# Minibinder replacements against a carboxymuconolactone decarboxylase family protein from Halieaceae

Target: MIDERFEAGMNVINELFPPTDGQEKPQPPYPEEIAADFAKFSVSTVMGDIWGREGLDKSKRALITIGALTVMDKPQQLKSYIEAALTLGVSRSEISEAIMHVSMYGGVPSAIQALAVAKEVFES

Starting binder: SFREYMEELFRELAKETDPEDVEFLRRKFFEGLADPEKKDLGIGYFFALVPPSRYEELREKLKREGDEEALKELEEMDRFRRSRPSPF

Folding the sequences together gives this model.
């Protein structure tokens, strides 16, 4: 069921992930049987309910997300959220410092991988 | 025409899915075609909610019928979708 939460979530996606002039981006390969339902759920909750909250600017939410994805070793999602942070006006220096900051919590190997992902995005 | 093909797709989808959801999607999609500022959202709604098999069926139909203008429109939508990072 499509509702105001889903609409809010789609607007957030449009703000964070506008089209780029670069190479084509990977698309998530979900089973067709669940893909629309997963989108209805995830767009409404992650993007609508959480990212749409007024109590913290989206640029700050992006830095938190980058830190979490660094620690979790999720390089595919990390790439997308570094791109979103840049779109929101977060500097390359700030992104790099966020990764450095969480290195003591997630370990140096996770930070090494995340810094390589960041360099790849900055140079693309 | 591309609009006629899309109207048919939405009619067929409404047979399998909540008709209110399909009407919402149809409206957002065509609003995007008419207004460049809404194009991104319209395409986003389409690819988030339409099963991949449905748009692949449309692509194959357009190829069989030789409607090159409509096929170009569909392919431009897909390139536009592919040009954005994915949150998930």
């Amino acid at each position: 069921m499509i509702d105001e939460r889903f609409e809010a979530g789609m607007n957030v996606i449009n703000e964070l992930f506008p089209p780029t002039d670069g190479q084509e981006k990977p698309q998530p390969p979900y089973p067709e049987e669940i893909a629309a339902d997963f989108a209805k759920f995830s767009v409404s909750t992650v993007m609508g309910d959480i990212w749409g909250r007024e109590g913290l600017d989206k640029s700050k939410r992006a830095l938190i997300t980058i830190g979490a994805l660094t620690v979790m070793d999720k390089p595919q999602q990390l790439k997308s959220y570094i791109e979103a942070a840049l779109t929101l006006g977060v500097s390359r220096s700030e992104i790099s410092e966020a990764i450095m900051h969480v290195s003591m919590y997630g370990g140096v190997p996770s930070a090494i991988q995340a810094l390589a992902v960041a360099k790849e995005v900055f140079e693309s | 025409s591309f609009r006629e093909y899309m109207e048919e797709l939405f009619r067929e989808l409404a047979k399998e899915t909540d008709p209110e959801d399909v009407e919402f999607l149809r409206r957002k999609f065509f609003e995007g075609l008419a207004d460049p500022e809404k194009k991104d959202l319209g395409i986003g709604y389409f690819f988030a909610l339409v099963p991949p098999s449905r748009y692949e069926e449309l692509r194959e139909k357009l190829k069989r019928e030789g409607d090159e203008e409509a096929l170009k429109e569909l392919e431009e939508m897909d390139r536009f979708r592919r040009s954005r990072p994915s949150p998930f």

Every structure and effect here is a computed prediction, with no binding measurements behind it.

## 1. Binder position 48

True or false: changing alanine 48 to valine strengthens binding relative to the template (the best design so far, here the starting binder).

Prediction: False; binding is essentially unchanged. In helix 3, Ala48 only grazes the target's Ala35, Ala36 and Ala39. The larger valine reaches the target's hydrophobic Phe6 and Met10, but this brings no clear benefit, so alanine stays.

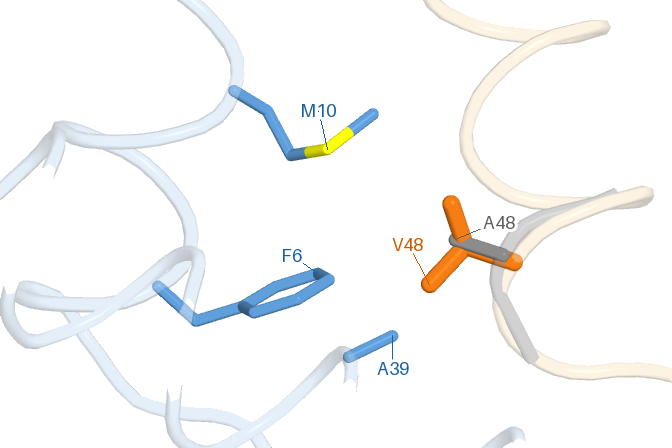
Alanine 48 (gray) to valine (orange), with the target's Phe6, Met10 and Ala39 in blue. Throughout, dashed lines are the polar contacts of just the one model drawn; the text counts only contacts that most of the models share.

## 2. Binder position 82

Does changing arginine 82 to asparagine push affinity up or down?

Prediction: Down. From helix 5, Arg82 lies against the target's Glu24 and Gln27, forms a salt bridge with Glu24 and shares a backbone hydrogen bond with Lys25. The mutant cannot be placed reliably, perhaps because short, neutral asparagine is a poor partner for the glutamate. Arginine stays.

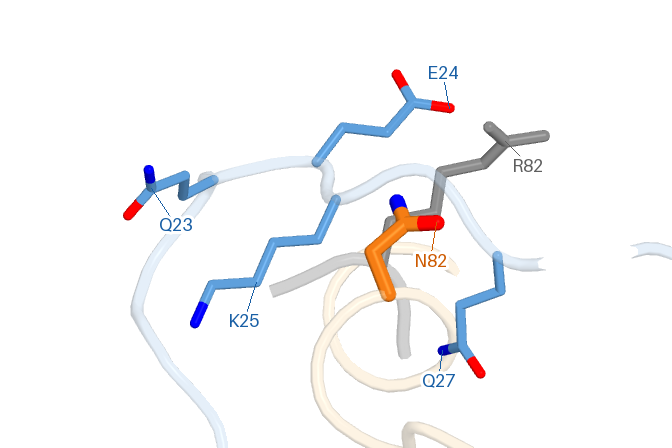
Arginine 82 to asparagine, with the target's Gln23, Glu24, Lys25 and Gln27.

## 3. Binder position 49

Would I regret ordering leucine 49 to serine?

Prediction: Not really; binding is about the same. Leu49, in helix 3, rests on the target's Ile2, Phe6 and Lys40, whereas serine merely brushes Ala36. The binder's Asp21 and Phe24 also lose the target's Ile2. In possible compensation, the binder's Leu41 gains the target's Phe6 and Glu7, and the binder's Tyr45 hydrogen-bonds to that glutamate. The template keeps leucine.

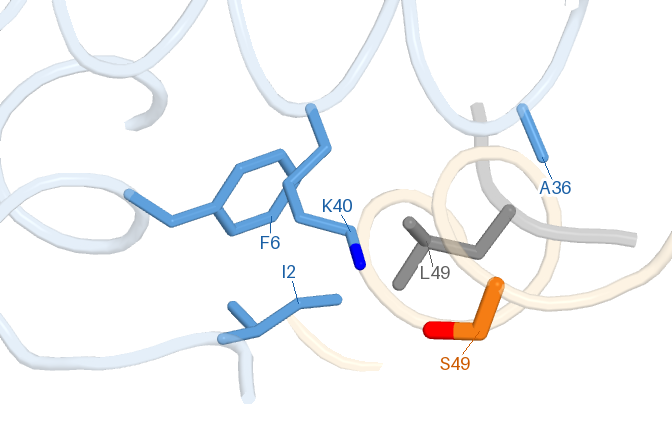
Leucine 49 to serine, with the target's Ile2, Phe6, Ala36 and Lys40.

## 4. Binder position 85

What verdict would you give proline 85 to threonine?

Prediction: Neutral; binding is flat. Pro85, in the binder's C-terminal loop, contacts the target's Phe17, Ser80 and Glu83. Threonine keeps Phe17 and Ser80, and its hydroxyl allows a hydrogen bond to Glu83. That brings no net gain, and the replacement is set aside.

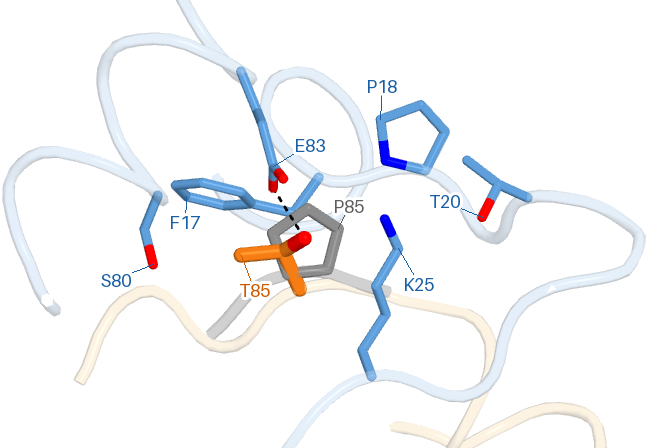
Proline 85 to threonine, with target residues including Phe17, Ser80 and Glu83.

## 5. Binder position 49

Does changing leucine 49 to glutamate make the binder less effective?

Prediction: Yes, less effective. Leucine's contacts with the target's Ile2, Phe6 and Lys40 give way to an uncertain binding geometry. Since small, polar serine is tolerated, losing leucine is unlikely to be the whole cause. A charge beside hydrophobic residues may be costly, even with a lysine nearby. Leucine stays.

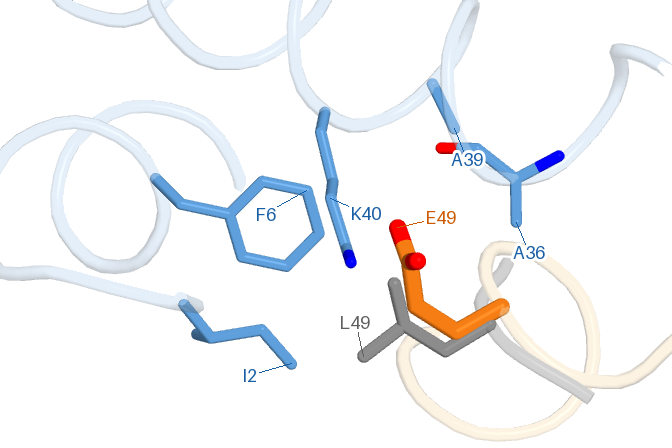
Leucine 49 to glutamate, with target residues including Ile2, Phe6 and Lys40.

## 6. Binder positions 21 and 81

Tag the mutant combining aspartate 21 to leucine and arginine 81 to aspartate: better, worse or tie?

Prediction: Worse. Asp21, in helix 2, touches the target's Met1 and Ile2, hydrogen-bonds to the Ile2 backbone and forms a salt bridge with Lys40. Arg81, in helix 5, leans on the target's Gln27. No dependable complex emerges for the mutant. Leucine cannot make aspartate's polar bonds and position 81 reverses its charge, but the blame cannot be divided. Neither replacement is kept.

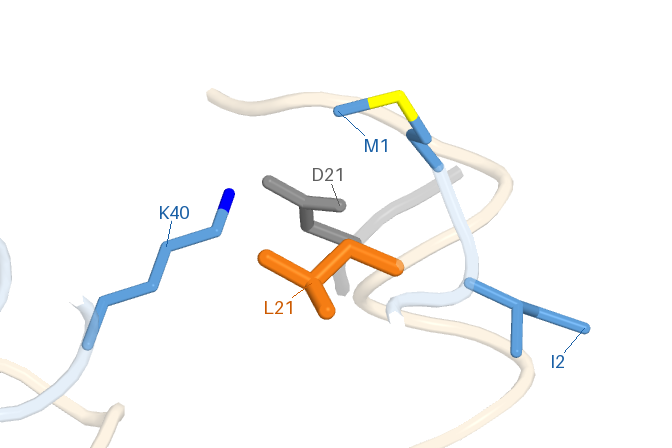
Aspartate 21 to leucine, with the target's Met1, Ile2 and Lys40.

## 7. Binder position 81

True or false: changing arginine 81 to phenylalanine strengthens binding.

Prediction: False; binding gets weaker. Arg81 lies along the target's Gln27, and with phenylalanine the binder's placement becomes doubtful. A long, flexible, positive side chain may suit this polar loop better than a rigid ring, though that contact alone hardly explains the loss. Arginine stays.

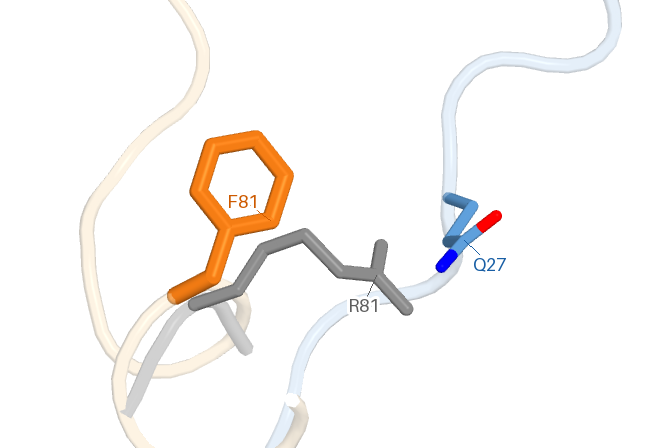
Arginine 81 to phenylalanine, with the target's Gln27.

## 8. Binder position 82

In your opinion, does arginine 82 to tyrosine raise or lower affinity?

Prediction: It lowers it. Tyrosine has no positive charge to replace arginine's pairing with the target's Glu24, and no trustworthy arrangement is found. With both a small and a large neutral residue faring worse, the position seems to prefer a long, basic side chain. The template is unchanged.

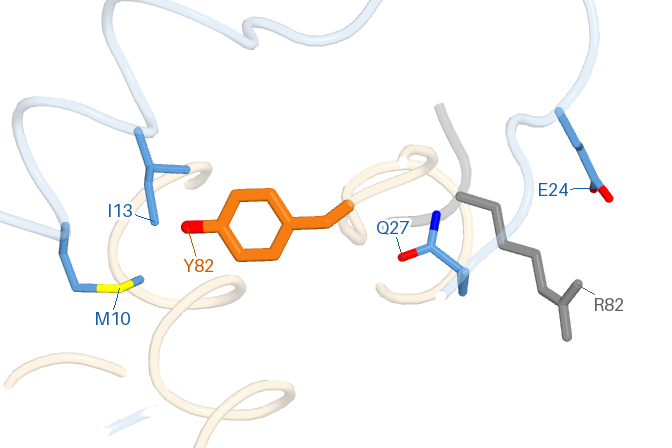
Arginine 82 to tyrosine, with the mutant laid onto the template's pose and the target's Met10, Ile13, Glu24 and Gln27 drawn.

## 9. Binder position 49

Is leucine 49 to phenylalanine an order I would regret?

Prediction: Probably; binding gets worse. Phenylalanine is hydrophobic like leucine, yet the mutant finds no convincing fit. The space among the target's Ile2, Phe6 and Lys40 may accept leucine or something smaller, such as serine, while excluding a ring. Leucine stays.

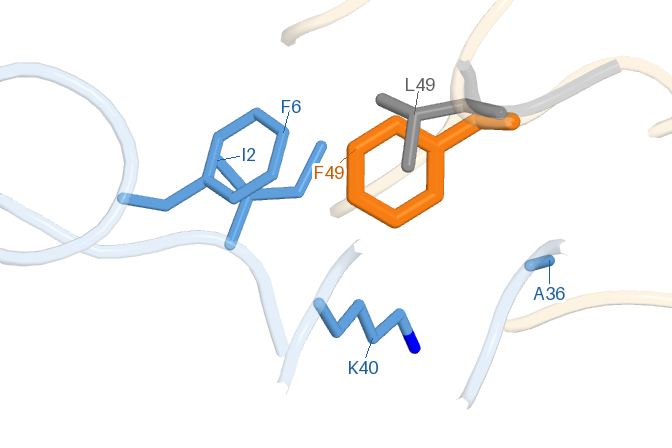
Leucine 49 to phenylalanine, with the target's Ile2, Phe6, Ala36 and Lys40.

## 10. Binder position 52

What is your verdict on proline 52 to lysine?

Prediction: Neutral; binding holds level. Pro52, at the start of helix 4, sits against the target's Glu32. Lysine could in principle pair with that acid, but it makes only glancing contact and no salt bridge. Proline stays.

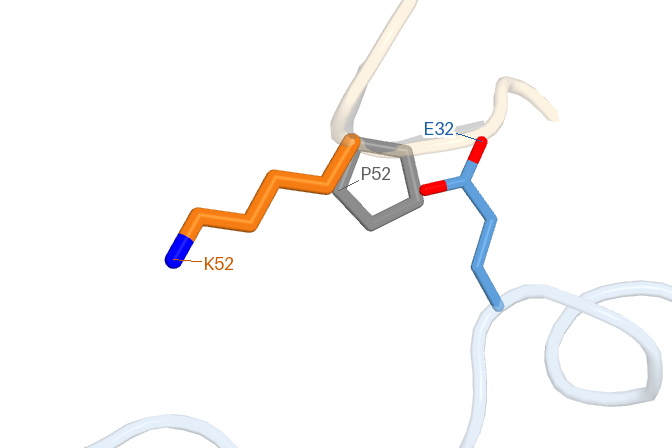
Proline 52 to lysine, with the target's Glu32.

## 11. Binder position 85

Does proline 85 to valine render the binder less effective?

Prediction: No; about equally effective. Valine keeps the target's Phe17 and Ser80 and trades Glu83 for Lys25. The binder's Arg84 loses its hydrogen bond to the backbone of target Phe17 and bonds to Gln27 through its own backbone, while the binder's Leu41 picks up target Asn11. These exchanges appear to cancel, and the template stands.

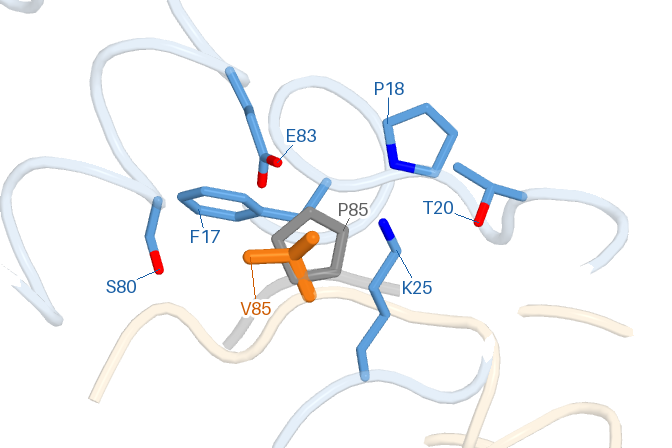
Proline 85 to valine, with target residues including Phe17, Lys25, Ser80 and Glu83.

## 12. Binder positions 52 and 88

Better, worse or tie: proline 52 to arginine together with phenylalanine 88 to serine?

Prediction: Worse. Pro52 contacts the target's Glu32, and the terminal Phe88 nestles against the target's Ser42, Val43, Val46 and Met47. Where the mutant would sit is unclear. Since lysine is tolerated at 52, removing the ring from a largely hydrophobic site is the likelier cause, although neither replacement is tested alone. Both are dropped.

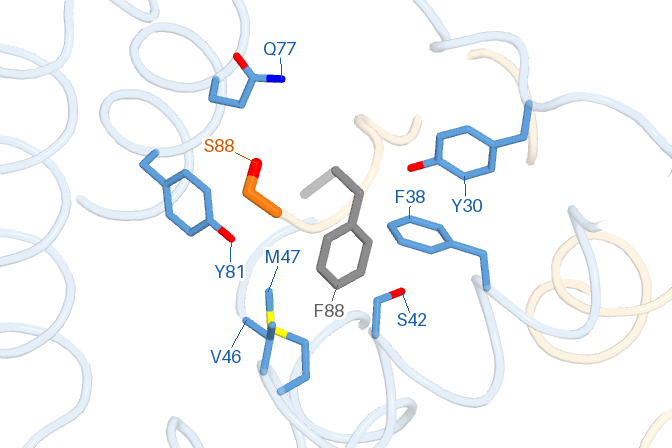
Phenylalanine 88 to serine, with target residues including Tyr30, Phe38, Ser42, Val46 and Met47.

## 13. Binder position 85

True or false: changing proline 85 to serine strengthens binding.

Prediction: True, binding improves. Serine preserves proline's contacts with the target's Phe17 and Ser80 and adds a hydrogen bond to Glu83. Threonine does the same and only ties, so the contacts do not explain the gain. Perhaps an unbranched side chain fits the loop more easily than threonine or valine. This mutant becomes the template.

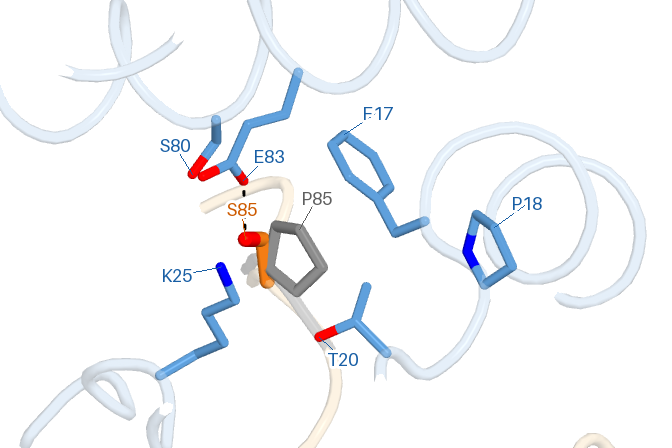
Proline 85 to serine, with target residues including Phe17, Ser80 and Glu83.

## 14. Binder position 86

Which way does serine 86 to alanine move affinity?

Prediction: Neither direction, it seems. Both versions of this loop residue touch the target's Pro28 and use their backbone to hydrogen-bond to the target's Ser80. The binder's hydroxyl therefore looks dispensable here. The template retains Ser86.

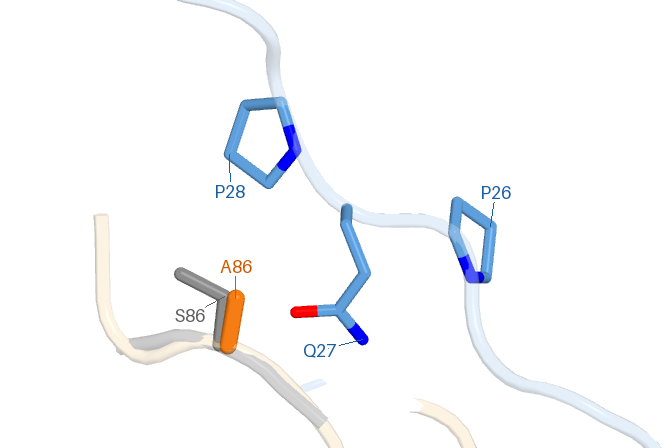
Serine 86 to alanine, with the target's Pro26, Gln27 and Pro28.

## 15. Binder positions 82 and 83

Would I regret ordering arginine 82 to lysine along with serine 83 to alanine?

Prediction: No, binding improves. In the current template, Arg82 touches the target's Glu24 without a salt bridge and bonds backbone to backbone with Lys25. Lysine preserves both contacts and the positive charge. Alanine, like Ser83, rests on the target's Pro19 and hydrogen-bonds to Thr20 through its backbone. The binder's Arg84 loses its bond to the backbone of target Phe17.

These contacts do not account for the improvement. Alanine may stabilize the end of helix 5, but neither replacement can be credited separately. Both enter the template.

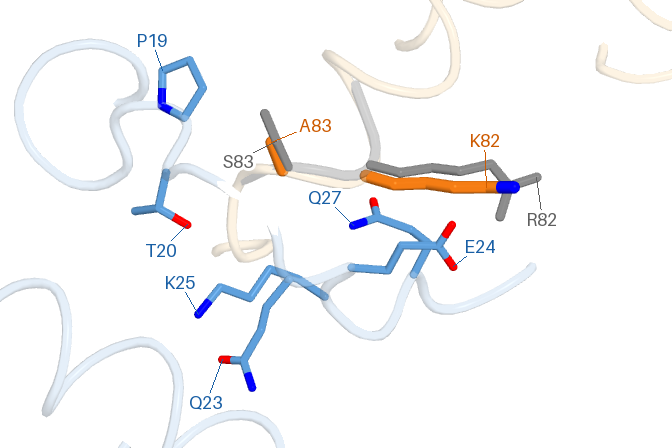
Arginine 82 to lysine and serine 83 to alanine, with target residues including Pro19, Thr20, Glu24 and Lys25.

## 16. Binder position 87

How would you judge proline 87 to glutamine?

Prediction: Unfavourable; binding goes down. Pro87, in the terminal loop, fits against the target's Ile13, Phe17 and Met47, with a backbone hydrogen bond to Tyr81. Glutamine gives these up for the target's Gln76. The binder's Arg84, Ser85 and Ser86 find new contacts, while its Leu41 and Phe80 lose the target's Asn14 and Pro19, respectively. A flexible, polar residue probably cannot replace the compact ring on this hydrophobic patch. Proline stays.

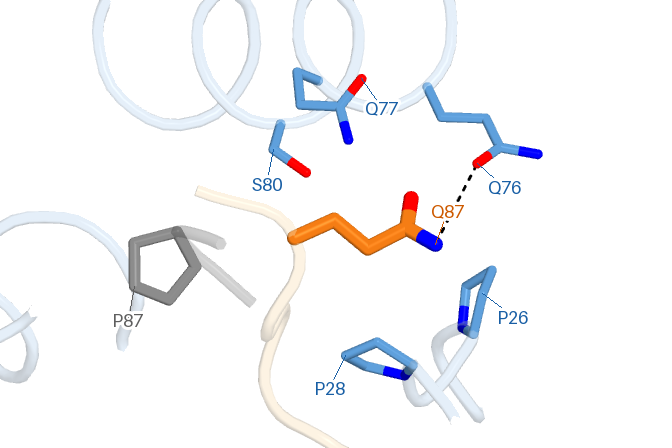
Proline 87 to glutamine, with the old binder laid onto the new pose and target residues including Pro28, Gln76, Gln77 and Ser80.

## 17. Binder position 40

Does changing aspartate 40 to asparagine make the binder less effective?

Prediction: No, more effective. In helix 3, asparagine keeps aspartate's contact with the target's Pro19 and adds a hydrogen bond to Asn14. The binder's Arg81 gains a backbone bond to target Gln27, and the binder's Arg84 recovers its bond to the backbone of target Phe17. A neutral amide, able both to donate and to accept hydrogen bonds, may suit this uncharged spot better. Asn40 joins the template.

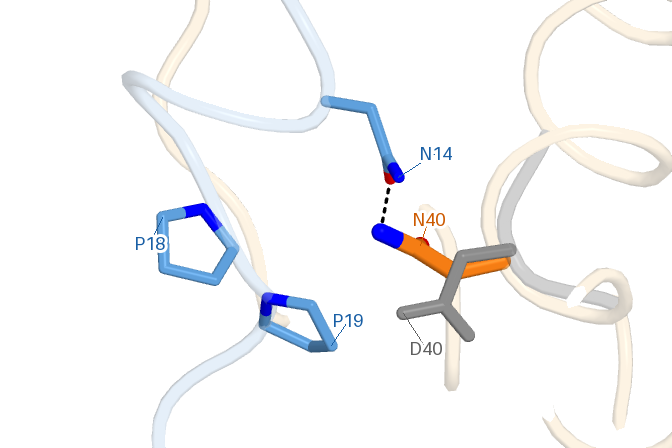
Aspartate 40 to asparagine, with the target's Asn14, Pro18 and Pro19.

## 18. Binder position 80

Tag phenylalanine 80 to valine as better, worse or tie.

Prediction: Better. In the current template, Phe80 of helix 5 only skims the target's Pro19, whereas valine settles against it. A compact hydrophobic group may fit the proline ring more closely. The binder's Asn40 loses its hydrogen bond to target Asn14, so that bond seems inessential. Val80 is carried forward.

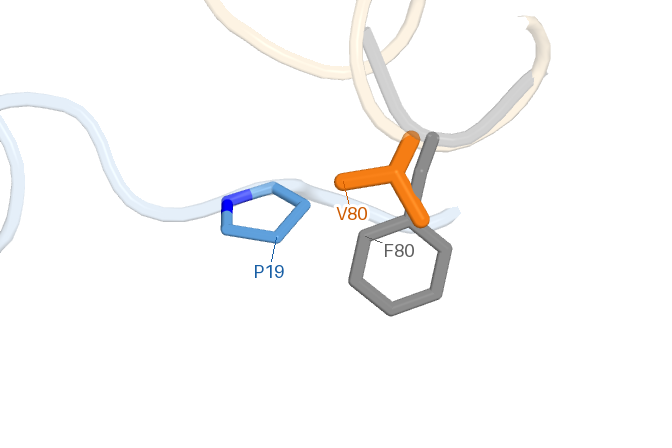
Phenylalanine 80 to valine, with the target's Pro19.

## The resulting design

The best design carries aspartate 40 to asparagine, phenylalanine 80 to valine, arginine 82 to lysine, serine 83 to alanine and proline 85 to serine. It is predicted to bind far better than the starting binder, with a confidently modelled interface.

Final binder: SFREYMEELFRELAKETDPEDVEFLRRKFFEGLADPEKKNLGIGYFFALVPPSRYEELREKLKREGDEEALKELEEMDRVRKARSSPF

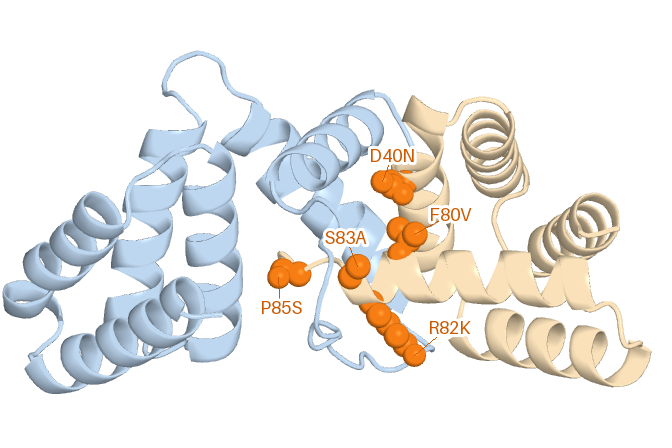
The whole final complex, with the target pale blue, the binder pale orange and the side chains that differ from the start as orange spheres.

## What this target wants

The predictions favor a binder whose tail covers the target's hydrophobic surface: Pro87 against target Ile13, Phe17 and Met47, and probably Phe88 against target Val43, Val46 and Met47. Small residues suit the stretch before it, with serine at 85 bonding to target Glu83 and either serine or alanine at 86.

Along the target's loop from Pro19 to Gln27, they favor compact valine at binder position 80, arginine at 81, a long basic residue at 82 and neutral asparagine at 40. Alanine at 83, tested only alongside Lys82, preserves the backbone bonds to target Thr20.

The binder's Phe24, Leu41, Tyr45 and Leu49 cover the target's N-terminal hydrophobic residues, while its Asp21 and Lys28 pair with target Lys40 and Glu7. Of these, only position 49 is tested alone, and it accepts leucine or serine.

The predictions argue against glutamate or phenylalanine at binder position 49, phenylalanine at 81, asparagine or tyrosine at 82 and glutamine at 87. Paired replacements also suggest, less firmly, avoiding leucine at 21, aspartate at 81 and serine at 88.